The target is the UPF0179 protein DRN12_01720 from Candidatus Thermoplasmatota, and the sequence used here may be a single domain of it. Its binding site spans strands, helices and loops, mixing hydrophobic side chains with many acidic ones.

Target sequence: MALVTLIGEKLAKKNLEFIYIGPLSECRNCKLKNVCFNLKPYRRYKIANVRDKKHSCNIHEGNVIAIEVEEQPIETTIEKRHTLGSIVRVEKKNCDNIECEYYDICTNEALQKNKTYKIVKIHESIKCPKGLKLNRAEVIE

The binder is a nanobody (VHH), whose three variable loops, CDR1 to CDR3, sit on a supporting framework.

Starting nanobody: EVQLVESGGGLVQAGGSLRLSCVASGISKLRYQNAWYRQPPGNERDWVATIYGGSAILADSVKGRFTVSRDNAKNTLYLQMNSLEPEDTATYYCWDGSRNIWGQGTLVTVSS

Predicted complex (target, then binder):
Amino acid sequence: MALVTLIGEKLAKKNLEFIYIGPLSECRNCKLKNVCFNLKPYRRYKIANVRDKKHSCNIHEGNVIAIEVEEQPIETTIEKRHTLGSIVRVEKKNCDNIECEYYDICTNEALQKNKTYKIVKIHESIKCPKGLKLNRAEVIE
Amino acid sequence: EVQLVESGGGLVQAGGSLRLSCVASGISKLRYQNAWYRQPPGNERDWVATIYGGSAILADSVKGRFTVSRDNAKNTLYLQMNSLEPEDTATYYCWDGSRNIWGQGTLVTVSS
């Protein structure tokens, strides 16, 4: 069953990915909220199909259009000791260095407390200013 | 008020290079996902490249020629364009996905 949401027309291209930031306060009373708010905040989605159905929106430039999406793995950092395919507890790191190039993935809000994730991809080692031994990685729940 | 300001566009001969910059003004930081789009004359706005975290993804038409990067300390998104072709002629727009805002665009013209 396809997961369907609305996105601005200019952003709606098959195979593009986006991170859903969550609902905006301006959208709280919008008639479309059940479709616009049906994704998980801070999760990454890939556009699998662009439909024809359009709606007006106060937030997006122009109209919004219905798209079918596929959820993608969560990008984060993991300790180097962890290996591909392992199921581990991964939580967002408590880091205050907002200028760090890895800040977004280290503090990724998609990660939930007290939850385990499966490591599905391990990328490069990161240069952590605090000396933590981390790899950039992708995980799923 | 948050504004995205692109710069670095201009006229360049085919085979040349340009580096586009997009700086966010105001109190907002570029975070999570940022992208470059382009709108060729008389055509729809088309995706060029996206960066999120340390990952970068480029459209097939520019892969190997363009590079996208973000400098968090300077709050600036970059697009390095090499081996430019006339079909790269377009107005290039910066997009901040965290706030769903666009820049005003910078024109790149590639002459043969």
């Amino acid at each position: 069953m396809a997961l369907v949401t609305l996105i601005g027309e200019k952003l709606a291209k098959k195979n593009l990915e986006f991170i859903y930031i969550g609902p905006l306060s301006e959208c709280r009373n919008c008639k479309l909220k059940n479709v616009c708010f049906n994704l998980k905040p801070y999760r990454r989605y890939k556009i699998a199909n662009v439909r024809d159905k359009k709606h007006s929106c106060n937030i997006h430039e122009g109209n919004v259009i219905a798209i079918e999406v596929e959820e993608q793995p969560i990008e984060t950092t993991i300790e180097k000791r962890h290996t591909l395919g392992s199921i581990v507890r991964v939580e967002k790191k408590n880091c205050d260095n907002i200028e760090c190039e890895y800040y977004d993935i280290c503090t990724n809000e998609a990660l939930q407390k007290n939850k385990t994730y499966k490591i599905v991809k391990i990328h490069e080692s990161i240069k952590c200013p605090k000396g933590l031994k981390l790899n950039r990685a992708e995980v799923i729940e | 008020e948050v504004q995205l300001v692109e710069s670095g566009g201009g006229l360049v001969q085919a085979g040349g290079s340009l580096r586009l910059s997009c700086v966010a003004s105001g109190i907002s930081k570029l975070r999570y996902q940022n992208a470059w789009y382009r709108q060729p004359p008389g055509n729809e706005r088309d995706w060029v490249a996206t960066i999120y975290g340390g990952s970068a993804i480029l459209a097939d038409s520019v892969k190997g020629r363009f590079t996208v990067s973000r400098d968090n300390a300077k709050n600036t998104l970059y697009l390095q364009m090499n081996s430019l072709e006339p079909e790269d002629t377009a107005t290039y727009y910066c997009w901040d996905g965290s706030r769903n805002i666009w820049g005003q665009g910078t024109l790149v013209t590639v002459s043969s």

Residues are numbered sequentially along each chain, without an antibody numbering scheme. Every structure and every change in binding described here comes from computer prediction, with nothing measured at the bench. Each mutant carries one or more swaps in the nanobody and is compared with the template, the best design up to that point.

## Mutant 1: position 29

The first swap is lysine 29 to arginine, in CDR1, where the lysine rests against the target's Ile98. In silico, the mutant performs on a par with the template, which stays unchanged. Arginine leans on the same isoleucine and finds no new partner. Both side chains offer a long hydrocarbon stem with a positive tip, which probably makes them interchangeable here.

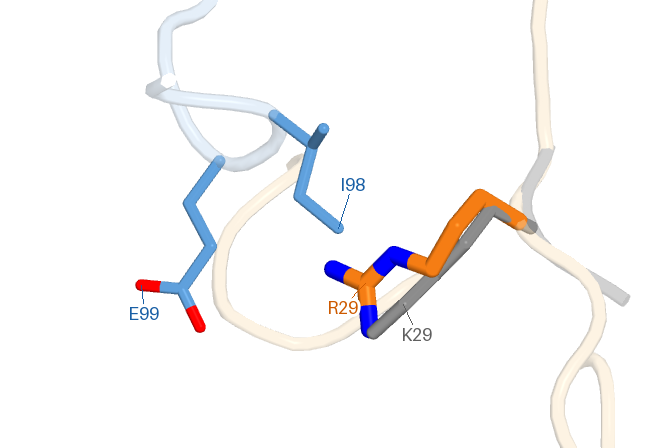
Lysine 29 to arginine beside the target's Ile98 and Glu99, with the old side chain gray, the new one orange and target residues blue. These views use one predicted model apiece and draw its polar contacts as dashes; the discussion ignores those that don't recur across predictions.

## Mutant 2: position 31

CDR1's Arg31 lies against the target's Tyr103 and Asp104 and forms a salt bridge with the aspartate. Swapping arginine 31 to asparagine gives a mutant that underperforms by a wide margin in silico. The prediction no longer places the nanobody reliably, so there are no new contacts to read. Asparagine is short and neutral, and likely supplies neither the charge for Asp104 nor the reach to cover Tyr103.

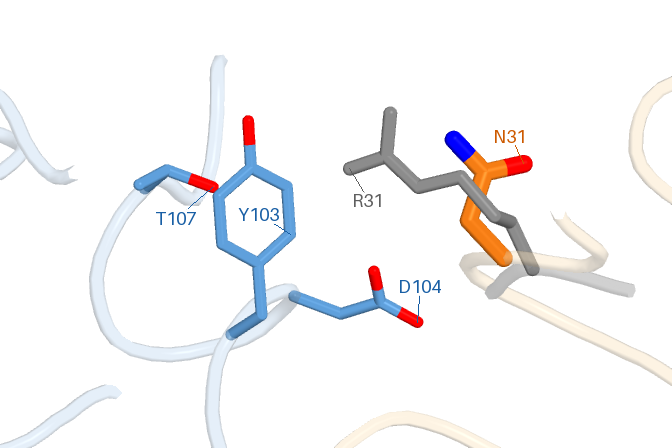
Arginine 31 to asparagine, with the target's Tyr103, Asp104 and Thr107.

## Mutant 3: position 55

Next comes serine 55 to asparagine, in CDR2. The serine hydrogen bonds to both Glu75 and Arg136 of the target. This mutant underperforms in silico, and its position on the target becomes uncertain. A small hydroxyl can donate and accept hydrogen bonds through a single atom. An amide also donates and accepts, but its larger shape may not fit between these two partners.

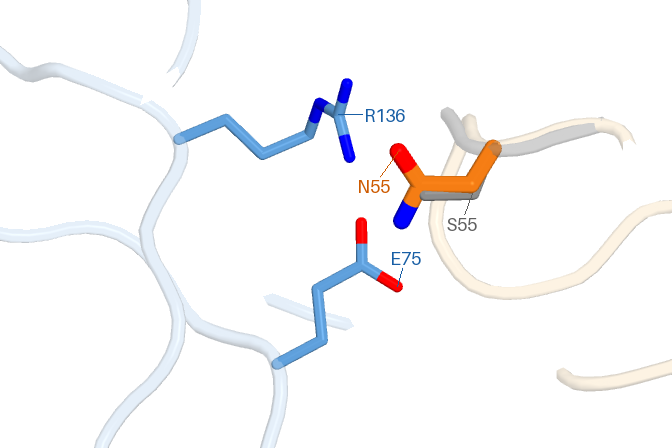
Serine 55 to asparagine near the target's Glu75 and Arg136, with the mutant laid onto the template's pose.

## Mutant 4: position 33

This mutant changes glutamine 33 to histidine. The CDR1 glutamine lies along the target's Phe18 and Ile19 and hydrogen bonds to the Ile19 backbone. The result is severe underperformance in silico, with no dependable binding arrangement. A backbone partner can do little to adjust, so a rigid ring may fail to put a polar atom where the flexible glutamine does.

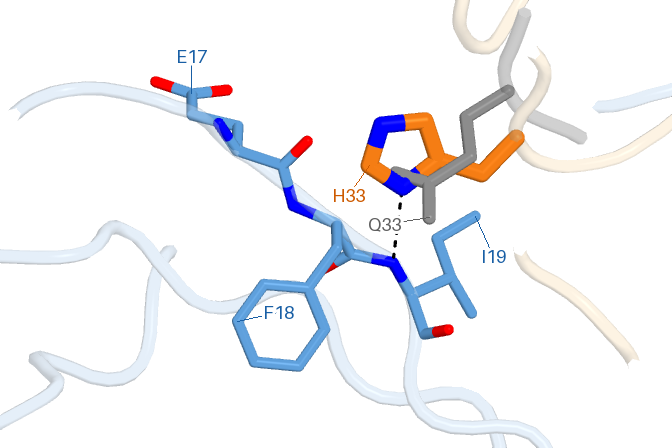
Glutamine 33 to histidine beside the target's Glu17, Phe18 and Ile19.

## Mutant 5: position 34

The neighboring CDR1 residue has no consistent contact with the target. With asparagine 34 swapped to leucine, the mutant underperforms in silico. The leucine makes no lasting contact either, yet the nanobody settles differently. Its Lys29 reaches the target's Tyr103, while its Arg31 and Tyr32 hydrogen bond to the backbone of Thr107 and Glu109, respectively. Meanwhile its Gln33, Tyr37 and Arg45 come away from the target's Phe18, Leu11 and Lys10. Asn34 may therefore act indirectly, by supporting the shape of the binding face.

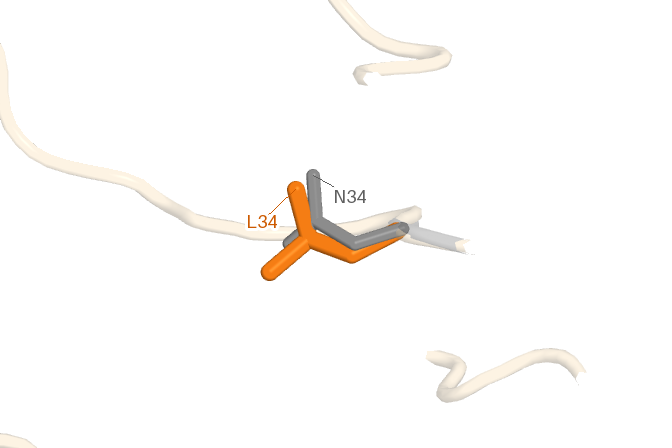
Asparagine 34 to leucine, with the old binder laid onto the new pose and no target residue near enough to draw.

## Mutant 6: position 52

In CDR2, Tyr52 hydrogen bonds to the target's Glu17 and lies against Ile19 and Arg44. The swap of tyrosine 52 to glycine underperforms heavily in silico, and the nanobody cannot be placed with confidence. Glycine removes the ring and the hydroxyl at once, probably leaving a gap over the target's strands and loosening the loop as well.

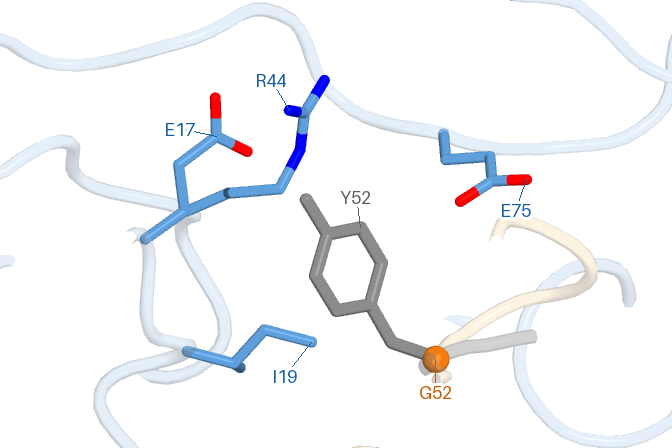
Tyrosine 52 to glycine near the target's Glu17, Ile19, Arg44 and Glu75, with the mutant laid onto the template's pose.

## Mutant 7: position 100

Here the swap is asparagine 100 to leucine, in CDR3, replacing a side chain that hydrogen bonds to the target's His60. The mutant underperforms the template in silico. Leucine cannot form that bond and settles against the target's Phe18. Elsewhere, the nanobody's Tyr52 gains contact with Glu75 but gives up its bond to Glu17, and its framework residues Tyr37 and Trp47 lose Leu11 and Leu16. The new hydrophobic contact apparently does not repay these losses.

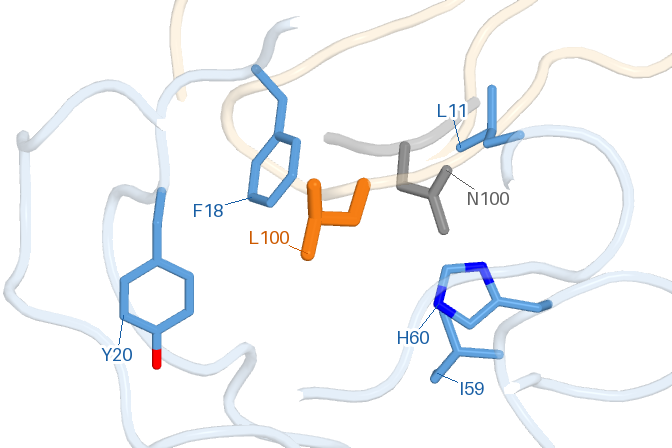
Asparagine 100 to leucine among target residues including Leu11, Phe18 and His60.

## Mutant 8: position 32

CDR1's Tyr32 nestles against the target's Ile21 and Tyr42, while its backbone hydrogen bonds to Asp104. Changing tyrosine 32 to asparagine leads to marked underperformance in silico and leaves the docking unresolved. The backbone bond remains chemically possible, so the likelier cause is the missing aromatic ring, whose broad surface suits those two target side chains.

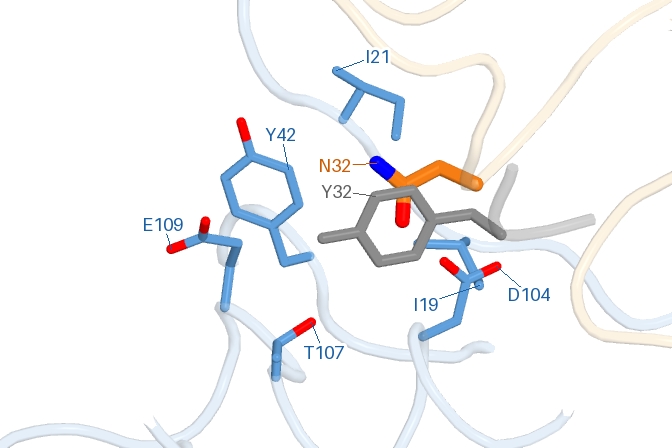
Tyrosine 32 to asparagine, with target residues including Ile21, Tyr42 and Asp104.

## Mutant 9: position 53

The swap is glycine 53 to alanine, at a point where CDR2 only brushes the target's Glu101 and Ile105. In silico, this mutant underperforms. Alanine grazes the same two residues just as lightly, so the contacts do not explain the drop.

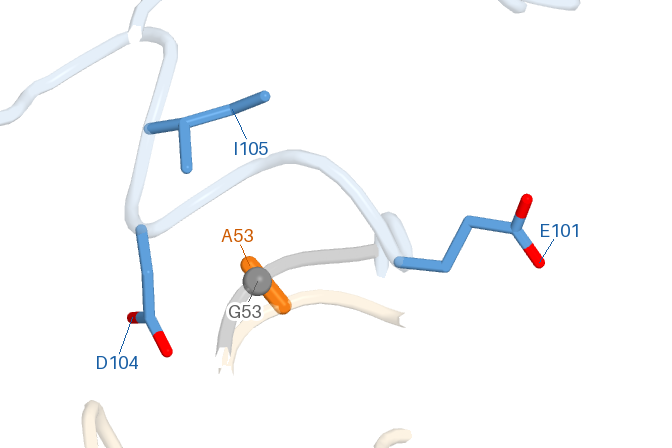
Glycine 53 to alanine near the target's Glu101, Asp104 and Ile105.

## Mutant 10: position 33

This time the swap is glutamine 33 to leucine, at the residue that touches the target's Phe18 and bonds to the Ile19 backbone. The mutant greatly underperforms in silico, and no trustworthy complex emerges. Leucine might suit the hydrophobic neighbors, but its side chain cannot hydrogen bond. Taken with the histidine result, this suggests that the position needs glutamine's particular combination of reach and polar tip.

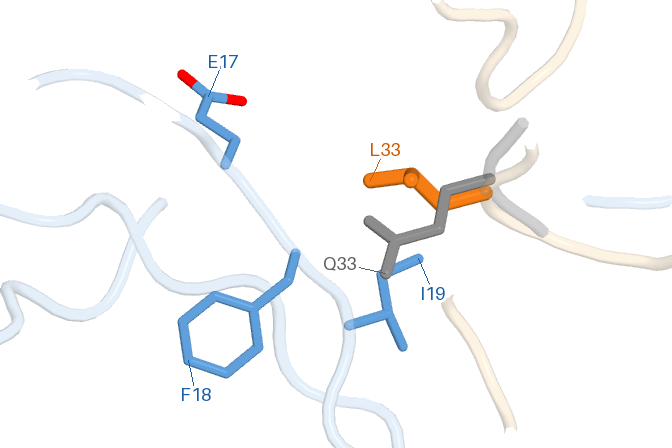
Glutamine 33 to leucine beside the target's Glu17, Phe18 and Ile19.

## Mutant 11: positions 53 and 54

Two CDR2 swaps come together, glycine 53 to glutamate and glycine 54 to serine. The first glycine skims the target's Glu101 and Ile105, and the second skims Glu75 and Arg136. The pair underperforms badly in silico, with no well-defined placement. A negative charge near the target's Glu101 and Asp104 is a plausible cause, though the effects of the two swaps cannot be separated.

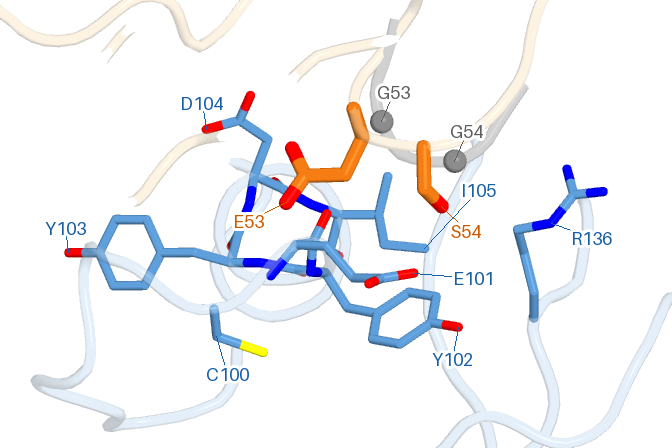
Glycine 53 to glutamate and glycine 54 to serine, laid onto the template's pose near target residues including Glu101, Asp104, Ile105 and Arg136.

## Mutant 12: positions 53 and 57

Another CDR2 pair combines glycine 53 to serine with isoleucine 57 to arginine. Gly53 sits at the fringe of the target's Glu101 and Ile105, and Ile57 makes only glancing contact with Glu17. This mutant outperforms in silico and becomes the template, carrying both swaps forward.

Ser53 now rests against the target's Ile105. Arg57 lies along Glu17 and forms a salt bridge with it, although it also comes near the target's positively charged Arg44. The new charge pair may outweigh that repulsion, and serine may offer a small polar fit that alanine and glutamate do not. Neither swap is tested alone, so the gain belongs to the pair.

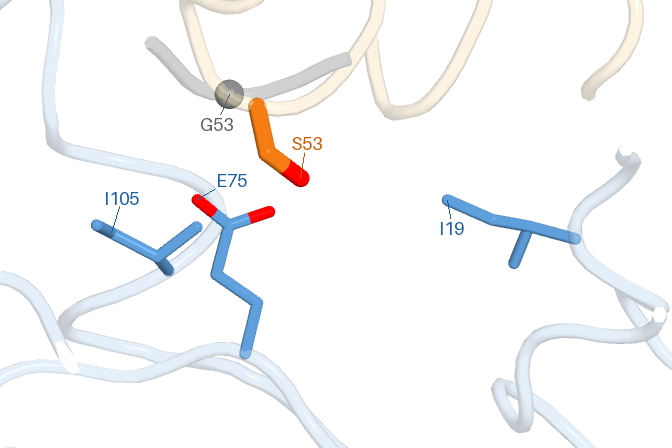
Glycine 53 to serine, with the target's Ile19, Glu75 and Ile105.

## Mutant 13: position 54

In the new template, Gly54 makes only faint contact with the target's Glu101. Swapping glycine 54 to valine produces a mutant that outperforms in silico, and it takes over as the template. Valine fits against the target's Glu101, Tyr102 and Arg136. The nanobody's Tyr52 also gains contact with Glu17 and a hydrogen bond to its backbone, and its Ser53 meets Asp104. A compact hydrophobic group probably fills empty space here, since even charged residues have hydrocarbon stems to lean on.

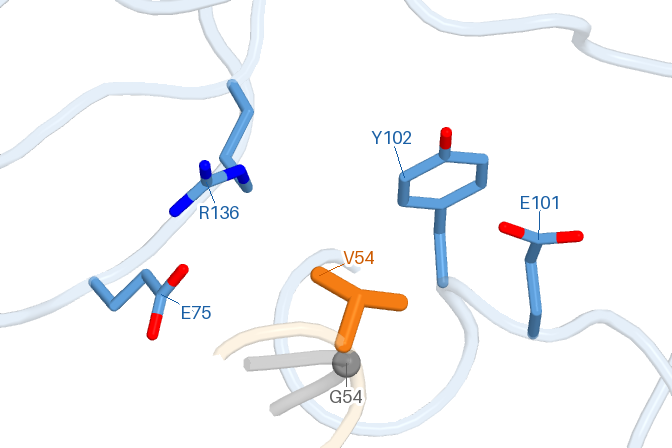
Glycine 54 to valine among the target's Glu75, Glu101, Tyr102 and Arg136.

## Mutant 14: position 54

The next swap, valine 54 to phenylalanine, enlarges the side chain that meets the target's Glu101, Tyr102 and Arg136. In silico, the mutant underperforms sharply, so valine stays. The ring keeps those neighbors and adds Ile105, but the nanobody's Ser55 loses its hydrogen bond to Arg136, and its Tyr32 and Ser53 no longer press against Asp104. The space seems big enough for valine but too tight for a ring, which pushes nearby contacts apart.

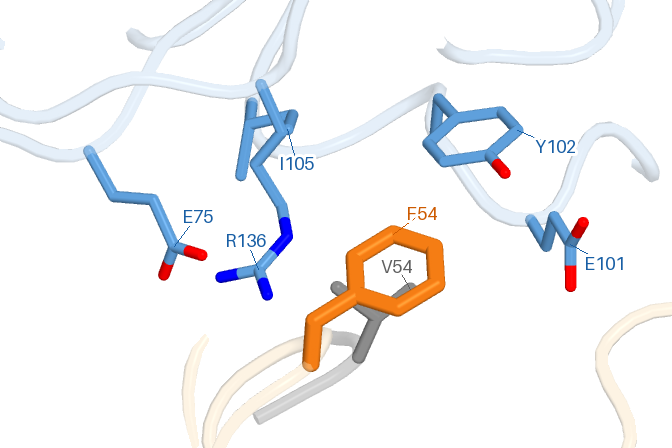
Valine 54 to phenylalanine, with target residues including Glu101, Tyr102, Ile105 and Arg136.

## Mutant 15: position 95

At the base of CDR3, Trp95 lies against the target's Leu11. The swap of tryptophan 95 to tyrosine outperforms in silico and is kept in the template. Tyrosine preserves the Leu11 contact. The nanobody's Gln33 gains a hydrogen bond to the target's Glu17 backbone, while its Ser53 loses touch with Asp104. The smaller ring may let CDR1 sit more snugly along the target's strand.

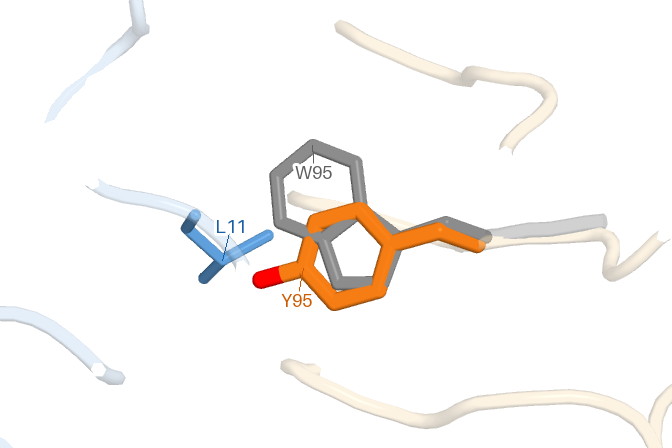
Tryptophan 95 to tyrosine beside the target's Leu11.

## Mutant 16: position 98

This mutant swaps serine 98 to alanine in CDR3, where the serine just grazes the target's Ile21. It underperforms in silico. Alanine makes fuller contact with Ile21, and the nanobody's Lys29 reaches Tyr103. However, its Tyr32 stops pressing on the target's Asp104, and its Gln33 loses the bond to the Glu17 backbone. A better local match appears to come at the expense of CDR1's seating.

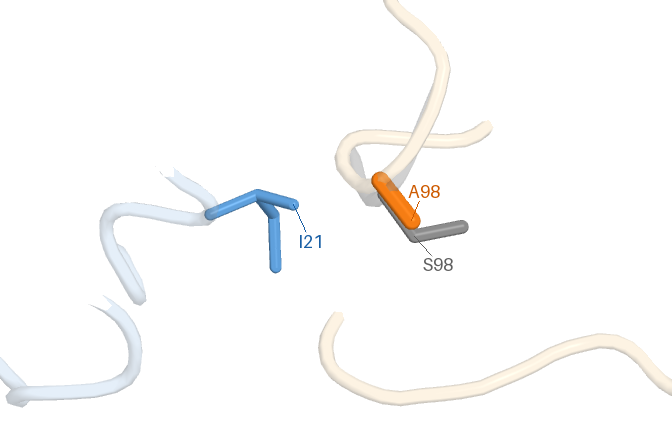
Serine 98 to alanine next to the target's Ile21.

## Mutant 17: positions 29 and 98

Here lysine 29 to arginine is combined with serine 98 to alanine. In the template, the lysine leans on the target's Ile98 and the serine lightly meets Ile21. The double mutant underperforms in silico. Arg29 keeps Ile98, bonds to its backbone, touches Tyr103 and forms a salt bridge with Asp104, while Ala98 sits against Ile21. Yet the nanobody's Tyr32 and Gln33 suffer the same losses as with alanine alone. Since arginine by itself made little difference earlier, the alanine is the likely cause.

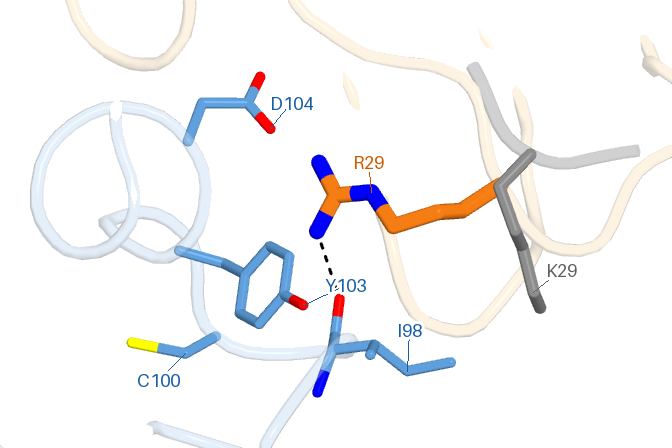
Lysine 29 to arginine, with the target's Ile98, Cys100, Tyr103 and Asp104.

## Mutant 18: position 28

The swap is serine 28 to lysine, at a CDR1 position with no regular target partner. The mutant roughly matches the template in silico and is not carried forward. Lys28 only brushes the target's Ile98. The nanobody's Lys29 gains contact with Tyr103 and a salt bridge to Asp104, while its Tyr32 eases away from that aspartate, and these changes may cancel out.

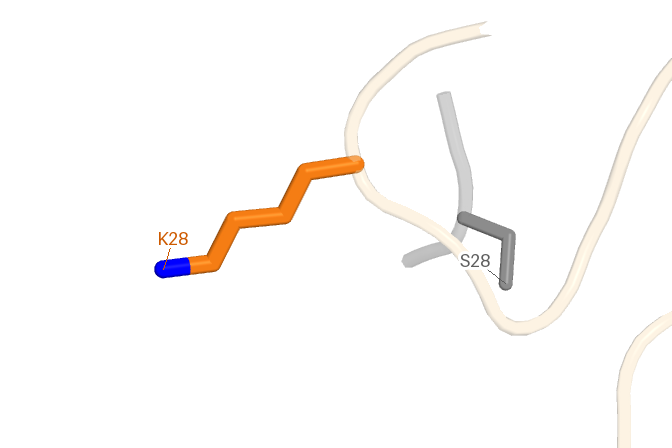
Serine 28 to lysine, with no target residue close enough to be drawn.

## What the predictions favor

The best design is mutant 15, which carries glycine 53 to serine, glycine 54 to valine, isoleucine 57 to arginine and tryptophan 95 to tyrosine. It far outperforms the starting nanobody in silico, although its predicted interface is only moderately certain.

Final nanobody: EVQLVESGGGLVQAGGSLRLSCVASGISKLRYQNAWYRQPPGNERDWVATIYSVSARLADSVKGRFTVSRDNAKNTLYLQMNSLEPEDTATYYCYDGSRNIWGQGTLVTVSS

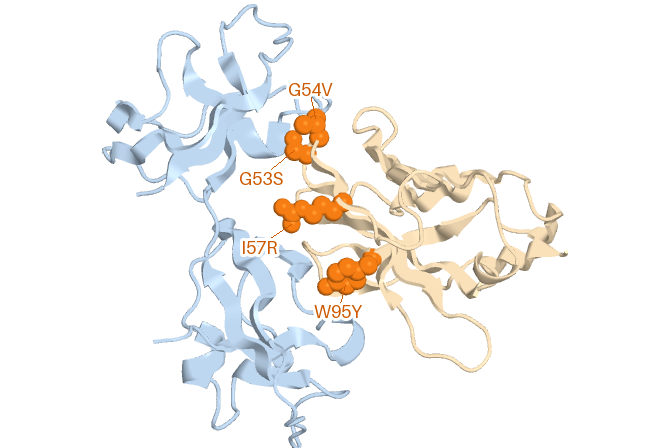
The whole final complex, with the target pale blue, the nanobody pale orange and the side chains that differ from the start as orange spheres.

The predictions favor keeping the nanobody's CDR1 core: a long positive side chain at 31 for the target's Asp104, an aromatic ring at 32 against Tyr42, and glutamine at 33 for the backbone of Glu17 and Ile19. In CDR2, they favor tyrosine at 52 over Ile19, a compact hydrophobic residue at 54, and serine at 55 between Glu75 and Arg136. Serine at 53, which bonds to the Glu101 backbone in the final model, and arginine at 57, facing Glu17, are supported as a pair. In CDR3, tyrosine is preferred to tryptophan at 95 against Leu11. The nanobody's framework adds untested contacts, including Tyr37 and Trp102 with Leu11, Trp47 with Leu16, and salt bridges from Asp46 to Lys13 and from Arg70 to Asp104.

For predicted binding, avoid shrinking the nanobody's side chains at 31, 32 or 52, enlarging 55, placing a bulky ring at 54 and, less certainly, putting an acid at 53. Hydrophobic replacements for the polar residues at 33, 34, 98 and 100 are also disfavored, and the swaps tried at 28 and 29 bring no advantage. In these models, the target rewards modest additions that fill a gap or pair a charge while leaving the surrounding hydrogen bonds intact.